# An antibody Fv against a Gp84-like domain

The binder covers a helix and the neighbouring strands of a Gp84-like domain-containing protein from Caudoviricetes. This surface mixes small hydrophobic side chains with polar and charged ones.

Target sequence: MFTMTVTQIGTGKTGVVSASARQVVLDHLEASTKRNGFEVTWREPGVEGDVLRDGQIVATWEVTLS

Starting Fv: VH: QVQLVQSGAEVKKPGSSVKVSCKASGGSLSYSAISWVRQAPGQGLEWMGWIIPVYGTTNYAQKFQGRVIITADESSNTAYMELNSLKSEDTAVYYCAKLDGDDDYDPLADFYYYLDIWGQGTMVTVSS VL: DIVLTQTPLSLPVSLGDQASISCRSSQSIDKNKGYTVLHWYLQKPGQSPKLLIYKISDRASGVPDRFSGSGSGTDFTLKISRVEAEDLGVYFCSQSTELFPTTFGAGTKLELK

Backbone model:
Amino acid sequence: MFTMTVTQIGTGKTGVVSASARQVVLDHLEASTKRNGFEVTWREPGVEGDVLRDGQIVATWEVTLS
Amino acid sequence: QVQLVQSGAEVKKPGSSVKVSCKASGGSLSYSAISWVRQAPGQGLEWMGWIIPVYGTTNYAQKFQGRVIITADESSNTAYMELNSLKSEDTAVYYCAKLDGDDDYDPLADFYYYLDIWGQGTMVTVSS
Amino acid sequence: DIVLTQTPLSLPVSLGDQASISCRSSQSIDKNKGYTVLHWYLQKPGQSPKLLIYKISDRASGVPDRFSGSGSGTDFTLKISRVEAEDLGVYFCSQSTELFPTTFGAGTKLELK
Repeated sequence: MFTMTVTQIGTGKTGVVSASARQVVLDHLEASTKRNGFEVTWREPGVEGDVLRDGQIVATWEVTLS
Repeated sequence: QVQLVQSGAEVKKPGSSVKVSCKASGGSLSYSAISWVRQAPGQGLEWMGWIIPVYGTTNYAQKFQGRVIITADESSNTAYMELNSLKSEDTAVYYCAKLDGDDDYDPLADFYYYLDIWGQGTMVTVSS
Repeated sequence: DIVLTQTPLSLPVSLGDQASISCRSSQSIDKNKGYTVLHWYLQKPGQSPKLLIYKISDRASGVPDRFSGSGSGTDFTLKISRVEAEDLGVYFCSQSTELFPTTFGAGTKLELK
């Protein structure tokens, strides 16, 4: 089970999605950010990175395996 | 604003298949997770799976893995749910619903997974 | 999977009564520092389910303020301060947190005595 955790900067609030395949949780992040006008960057491809709005980091994301 | 309109009721025999359509108007489905939820007569709601149309990415409930196929056609703005090897227990109303958030400044909006747009439902009856 | 247990399964009322419906989760779903992905739906007779409350306590568009949601951890409550005829139907709680797939409670039927 792959779990995507998105953590909002400042508040520490998290959003989570899980799936049996890594690509499913990555696709969900990409779809959500494109719909809502955010950008996604990678510190480690498919593992972790940031979510940006207008060039500012507003959240971090991470994929873990359980 | 967004409306989901489903195909009409169907009567099927055990062992056959059904394919229900869910067409959107007033907005694109492409980047939305579109869920399918069913309700047997007198019973509660049962989530079957979702699709992200632009990627074709699906996520199925374990109970339906191997029997359900969820697809989408972006050009017609329509999602489809196909259920194979039908049994009498599959008699239910089948709904499509949009997994959506509406807060443009909240990076978590689509991670709350509430369903605020529902189709009218499609009755599928499986009988010999 | 997270199991949601609703009580009561049937809630007979008179119009004007206060009503209270409980939803209990098998695991804590309050991991987001005061956020949760617990939602309430109303299915009126002959209709599709409709979103009523999302994120525990936020009312969906057009939902009157006589509806309120509360709770944390494993225990969540929907209250109706004064039941009207249009409120009759089946209420479902749902969760869609870290544990896929989305799960629903079995429903609470709000009906006239």

Residues are numbered sequentially along each chain, not by an antibody scheme. Nothing here is measured: all structures and effects on binding come from a model. Each trial modifies the baseline, the best design so far, and is compared with it.

## Trial 1: heavy-chain Val55

Valine in place of heavy-chain Tyr55, in CDR-H2, lowers predicted affinity. An aromatic ring is lost, but neither the variant nor the starting design can be placed reliably on the target, so contacts offer no explanation.

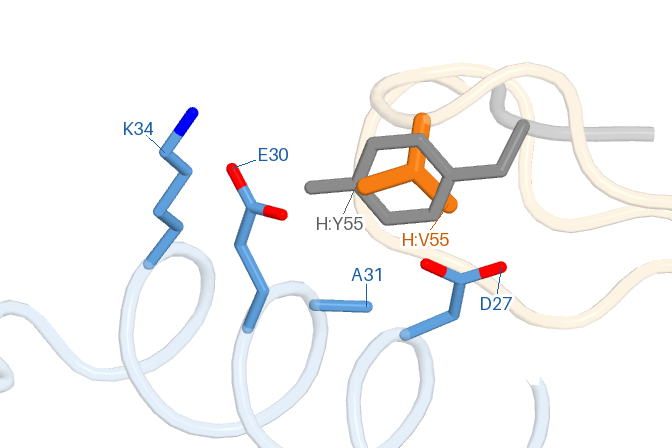
Valine (orange) in place of heavy-chain Tyr55 (gray), with target Asp27, Glu30, Ala31 and Lys34 (blue). Here and below, any dashes link polar atoms that lie close in one sampled model; the description keeps to bonds found in a majority of the models.

## Trial 2: heavy-chain Leu57, Asn103 and Asp113, light-chain Asp98

Leucine, asparagine and aspartate in place of heavy-chain Thr57, Asp103 and Tyr113, with aspartate in place of light-chain Glu98, are expected to hurt. The substitutions span three loops and the pose remains uncertain, so none can be singled out.

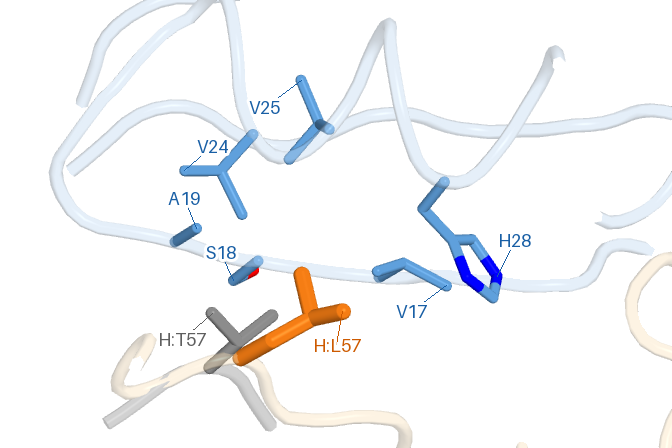
Leucine in place of heavy-chain Thr57, overlaid near target Val17, Val24 and His28.

## Trial 3: heavy-chain Ser55

With serine in place of heavy-chain Tyr55, the design is less likely to bind, by the model. Both smaller replacements fare worse, which hints that a ring is useful here, though no dependable pose shows why.

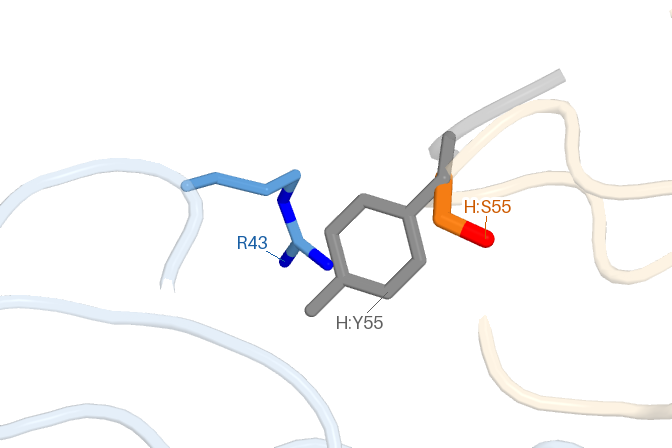
Serine in place of heavy-chain Tyr55, overlaid near target Arg43.

## Trial 4: heavy-chain Ser31, light-chain Ser35

Serines in place of heavy-chain Tyr31 and light-chain Tyr35 reduce predicted affinity. CDR-H1 and CDR-L1 each give up an aromatic surface, but with the binder's position unresolved, the loss cannot be traced.

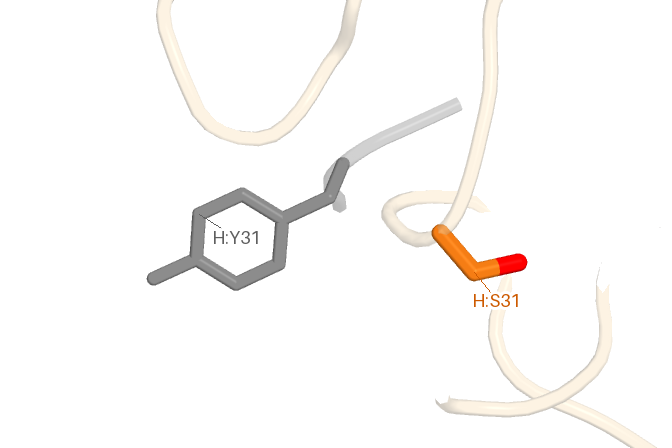
Serine in place of heavy-chain Tyr31, with no target residue near enough to draw.

## Trial 5: heavy-chain Phe57

Phenylalanine in place of heavy-chain Thr57 is expected to hurt. CDR-H2 trades a small polar side chain for a bulky ring, and the modelled complex is still too uncertain to interpret.

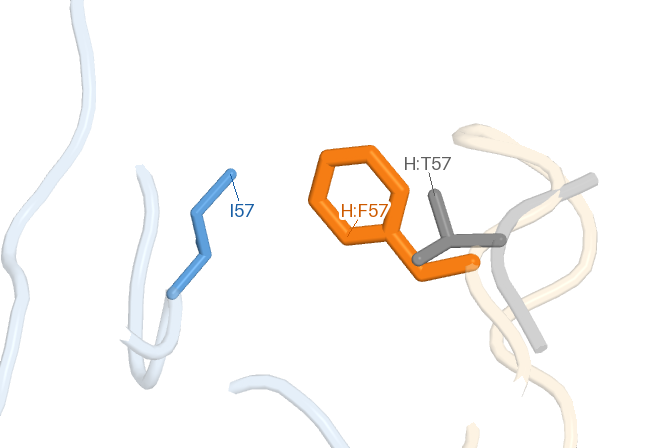
Phenylalanine in place of heavy-chain Thr57, overlaid near target Ile57.

## Trial 6: light-chain Arg98

With arginine in place of light-chain Glu98, predicted affinity falls. This charge reversal in CDR-L3 yields no trustworthy contacts, and the starting design remains the baseline.

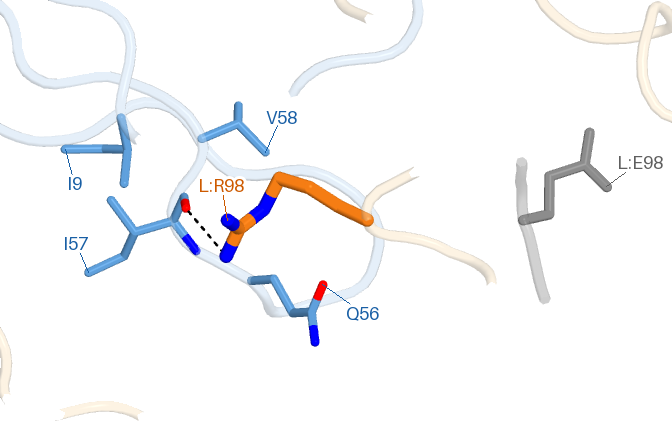
Arginine in place of light-chain Glu98, overlaid near target Ile9, Gln56, Ile57 and Val58.

## Trial 7: heavy-chain Phe55 and Thr59, light-chain Phe34 and Asn35

This trial puts phenylalanine and threonine in place of heavy-chain Tyr55 and Asn59, and phenylalanine and asparagine in place of light-chain Gly34 and Tyr35. Predicted affinity rises, and the model now settles on a pose.

Heavy-chain Phe55 lies against Asp27, Glu30 and Ala31 on the target helix, while heavy-chain Thr59 grazes target Val24. CDR-L1 meets a strand, with light-chain Phe34 against target Lys13 and light-chain Asn35 against target Gly15 and Val16. The trial cannot apportion credit, and all four substitutions enter the baseline.

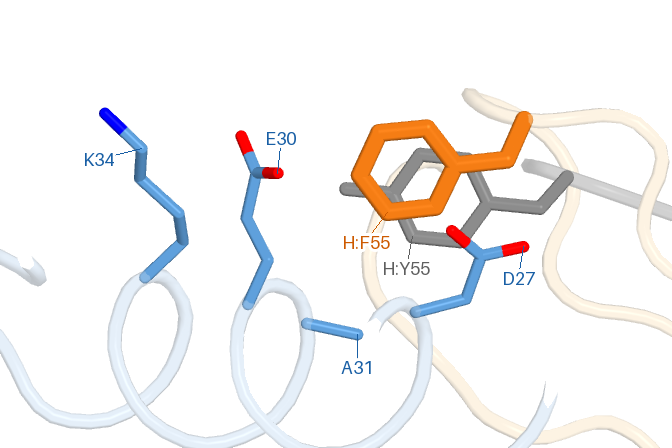
Phenylalanine in place of heavy-chain Tyr55, with target Asp27, Glu30, Ala31 and Lys34.

## Trial 8: heavy-chain Tyr55

Restoring tyrosine in place of heavy-chain Phe55 makes the design less likely to bind, by the model. The ring still rests on target Asp27, Glu30 and Ala31, though a hydrogen bond elsewhere, from light-chain Asn32 to target Thr14, disappears.

This reversal isolates the hydroxyl, which may be costly to shield from water against the helix. Together with the valine and serine results, it suggests a preference for a large nonpolar ring. Phe55 stays.

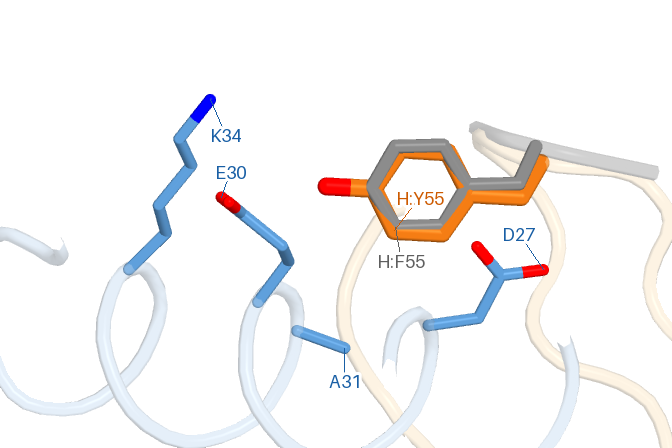
Tyrosine in place of heavy-chain Phe55, with target Asp27, Glu30, Ala31 and Lys34.

## Trial 9: heavy-chain Ile31

Isoleucine in place of heavy-chain Tyr31 lowers predicted affinity. The tyrosine leans on target Ala31 and Lys34 and makes a backbone hydrogen bond to target Arg35, whereas the variant has no reliable pose. A branched aliphatic side chain may be a poor stand-in for a flat ring along the helix, and the baseline keeps tyrosine.

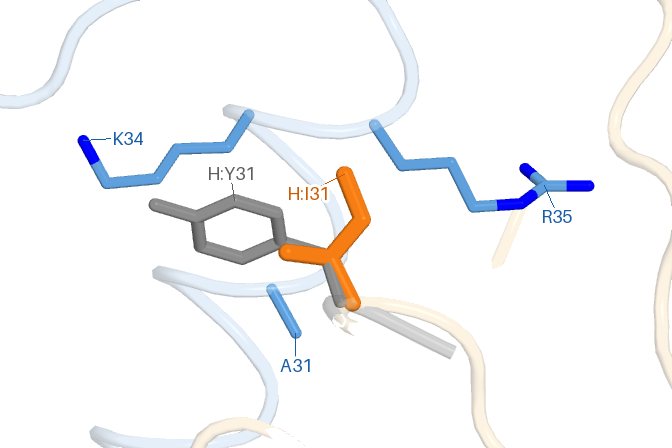
Isoleucine in place of heavy-chain Tyr31, with target Ala31, Lys34 and Arg35.

## Trial 10: light-chain Gly99

With glycine in place of light-chain Leu99, predicted affinity rises sharply. The leucine, in CDR-L3, sits against target Val17 and shares a main-chain hydrogen bond with target Ser18. Glycine only brushes target Val16, and the bond to Ser18 passes to the backbone of light-chain Glu98.

Heavy-chain Tyr31 gains packing against target Arg35. Other changes look less favorable: heavy-chain Lys98 approaches that arginine's like charge, and heavy-chain Phe111 and Tyr113 lose contact with target Met4 and Val17, respectively. Plausibly, less bulk and a freer backbone let CDR-L3 sit better against the strand, outweighing these costs. Gly99 joins the baseline.

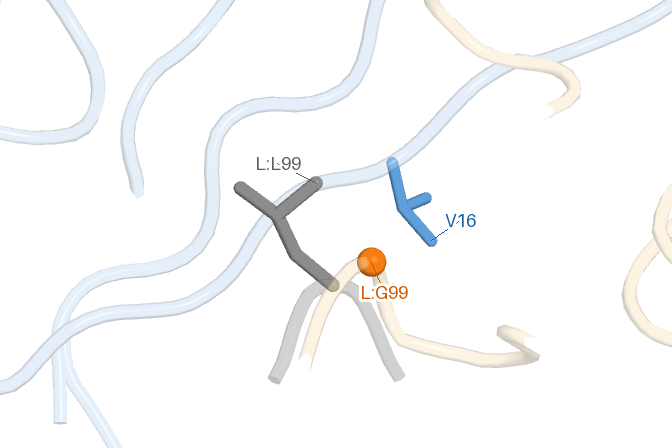
Glycine in place of light-chain Leu99, overlaid near target Val16.

## Trial 11: heavy-chain Gly109, light-chain Gly34

Glycines in place of heavy-chain Ala109 and light-chain Phe34 are expected to help. The alanine's marginal contact with target Asn36 and the ring's contact with target Lys13 both go, and neither glycine consistently reaches the target.

The gains appear elsewhere in CDR-H3. Heavy-chain Asp100 forms a salt bridge and a backbone hydrogen bond with target Arg35, and heavy-chain Phe111 reaches target Leu29, while the loop gives up some contacts with target His28, Asn36 and Arg53. Added flexibility may allow this rearrangement, but the two substitutions are not tested separately. Both are carried forward.

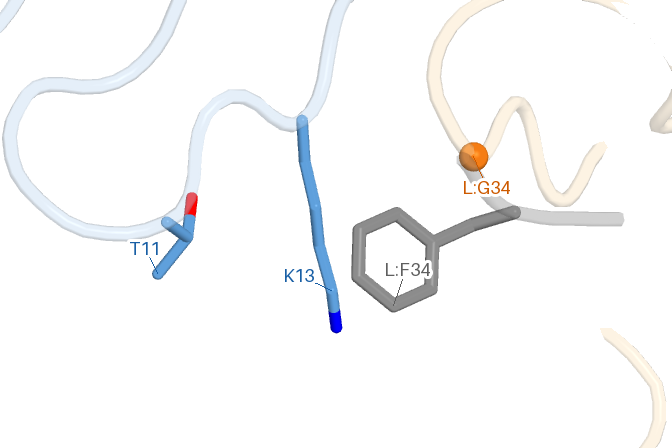
Glycine in place of light-chain Phe34, with target Thr11 and Lys13.

## Trial 12: heavy-chain Asn99, Leu100 and Val108, light-chain Asp98

Asparagine, leucine and valine go in place of heavy-chain Leu99, Asp100 and Leu108, with aspartate in place of light-chain Glu98. Predicted affinity falls steeply.

Heavy-chain positions 99 and 100 both let go of target Arg35, and heavy-chain Asp104 loses a backbone hydrogen bond to target Arg53. Heavy-chain Val108 still meets target Val6 and Thr14, and light-chain Asp98 keeps the bond to target Ser18. Leucine cannot replace the salt bridge to Arg35, a likely though unisolated cause. The baseline stands.

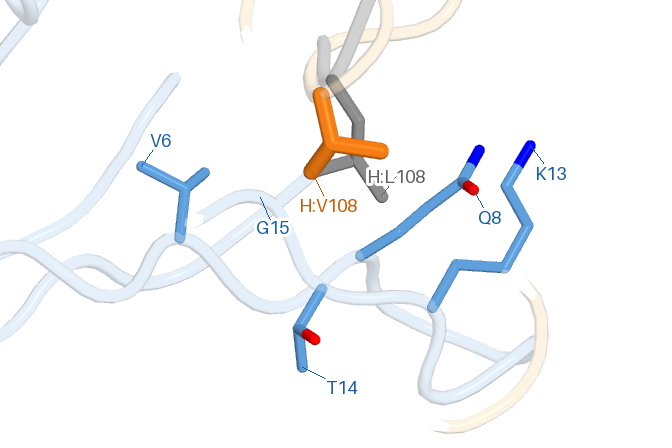
Valine in place of heavy-chain Leu108, with target Val6, Gln8, Lys13, Thr14 and Gly15.

## Trial 13: light-chain Phe34 and Asn36

With phenylalanine and asparagine in place of light-chain Gly34 and Thr36, the design is much less likely to bind, by the model. The ring regains target Lys13, while position 36 has no lasting target contact before or after.

Contacts around target Arg35 reshuffle: heavy-chain Asp100 loses its backbone hydrogen bond, and heavy-chain Tyr31 exchanges packing for one. The harm may be indirect, and these changes do not readily explain its size. Neither substitution is kept.

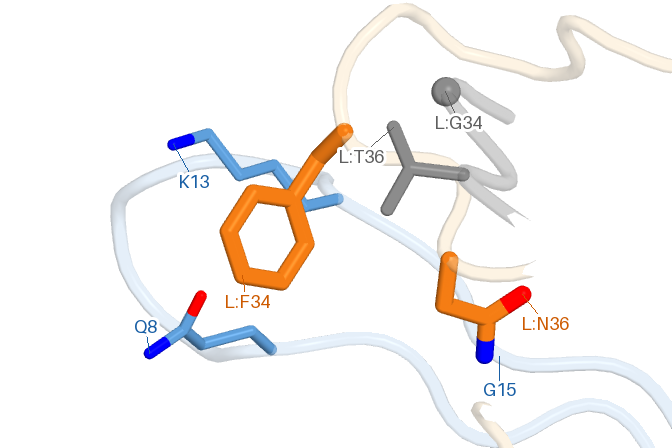
Phenylalanine and asparagine in place of light-chain Gly34 and Thr36, overlaid near target Gln8, Lys13 and Gly15.

## Trial 14: heavy-chain Phe31

Phenylalanine in place of heavy-chain Tyr31 is expected to hurt badly. Tyrosine lies across target Ala31, Lys34 and Arg35, and without its hydroxyl the model can no longer place the binder with confidence. Since isoleucine also loses, this site seems to need more than hydrophobic bulk or a ring alone, although no specific bond to the hydroxyl is evident. Tyr31 stays.

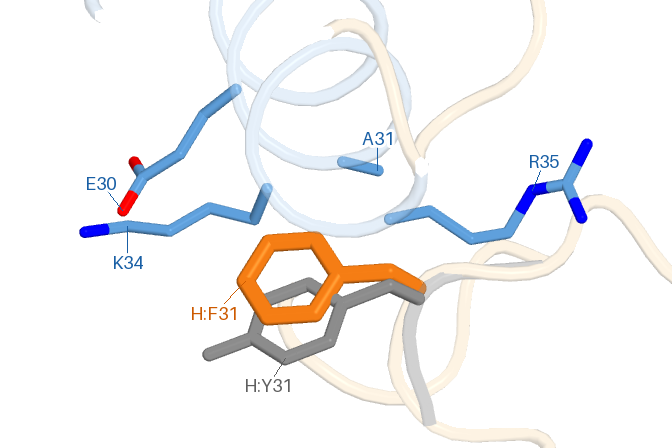
Phenylalanine in place of heavy-chain Tyr31, overlaid on the earlier pose with target Glu30, Ala31, Lys34 and Arg35.

## Trial 15: heavy-chain Glu100, Asp105 and Val108, light-chain Asp98

Glutamate, aspartate and valine in place of heavy-chain Asp100, Tyr105 and Leu108, plus aspartate in place of light-chain Glu98, cause a large fall in predicted affinity.

The pose shifts. Heavy-chain Glu100 keeps the negative charge but fails to engage target Arg35, and light-chain Asp98 loses the main-chain bond to target Ser18. Heavy-chain Val108 preserves the leucine's contacts, and heavy-chain Asp105 replaces ring packing against target Arg53 with a salt bridge, without rescuing the design. Length as well as charge may matter at position 100, though the other substitutions cloud this reading. None is retained.

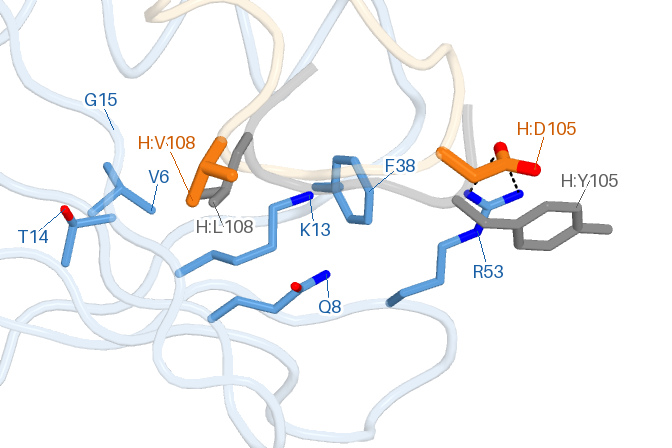
Valine and aspartate in place of heavy-chain Leu108 and Tyr105, with target Val6, Lys13, Thr14, Phe38 and Arg53.

## Trial 16: heavy-chain Glu105, light-chain Phe34

With glutamate in place of heavy-chain Tyr105 and phenylalanine in place of light-chain Gly34, predicted affinity falls. Where tyrosine rests against target Arg53, glutamate only skims that residue and target Phe38. The new light-chain ring meets target Gly12 and Lys13, but heavy-chain Asp100 loses its salt bridge to target Arg35. Either substitution could be responsible, and the baseline is unchanged.

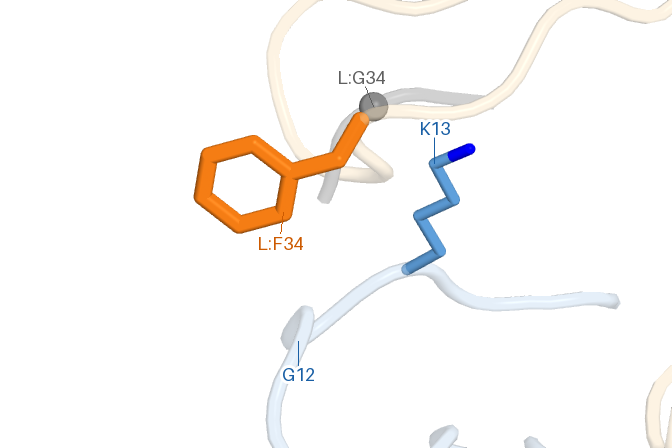
Phenylalanine in place of light-chain Gly34, with target Gly12 and Lys13.

## The final design and the target's preferences

The best design is the one from trial 11: VH: QVQLVQSGAEVKKPGSSVKVSCKASGGSLSYSAISWVRQAPGQGLEWMGWIIPVFGTTTYAQKFQGRVIITADESSNTAYMELNSLKSEDTAVYYCAKLDGDDDYDPLGDFYYYLDIWGQGTMVTVSS VL: DIVLTQTPLSLPVSLGDQASISCRSSQSIDKNKGNTVLHWYLQKPGQSPKLLIYKISDRASGVPDRFSGSGSGTDFTLKISRVEAEDLGVYFCSQSTEGFPTTFGAGTKLELK

It differs from the start at heavy-chain Phe55, Thr59 and Gly109 and light-chain Asn35 and Gly99. Its predicted affinity is far higher, and its interface is modelled with confidence.

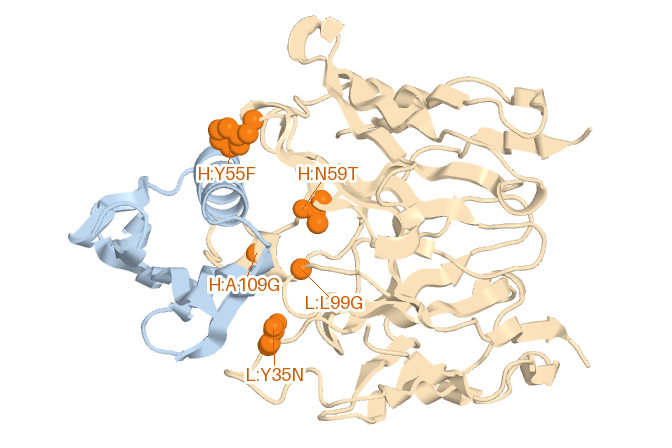
The final complex, with the target pale blue, the binder pale orange and side chains that differ from the start as orange spheres.

Along the target helix, the predictions favor two distinct heavy-chain rings: phenylalanine at 55 and tyrosine at 31, each supported by a single substitution that adds or removes only a hydroxyl. Heavy-chain Trp50 and Ile52 add packing around target His28, and heavy-chain Thr57 hydrogen-bonds to target Asp27.

In CDR-H3, the favored design pairs target Arg35 with heavy-chain Asp100 and Asp110 and lays heavy-chain Tyr105 against target Arg53. Hydrophobic heavy-chain Pro107 and Leu108 cover the strands, and Phe111 of the same loop spans strands and helix. None of these is varied alone, so their requirements are less certain.

From the light chain, the predictions favor backbone pairing, Lys33 with target Thr14 and Glu98 with target Ser18, with glycine following each. The case is strong for light-chain Gly99, while light-chain Gly34, like heavy-chain Gly109, is supported only in combinations. By the model, a designer should avoid restoring bulk at these glycines, replacing heavy-chain Tyr31, or gaining a local contact at the expense of the interactions with target Arg35.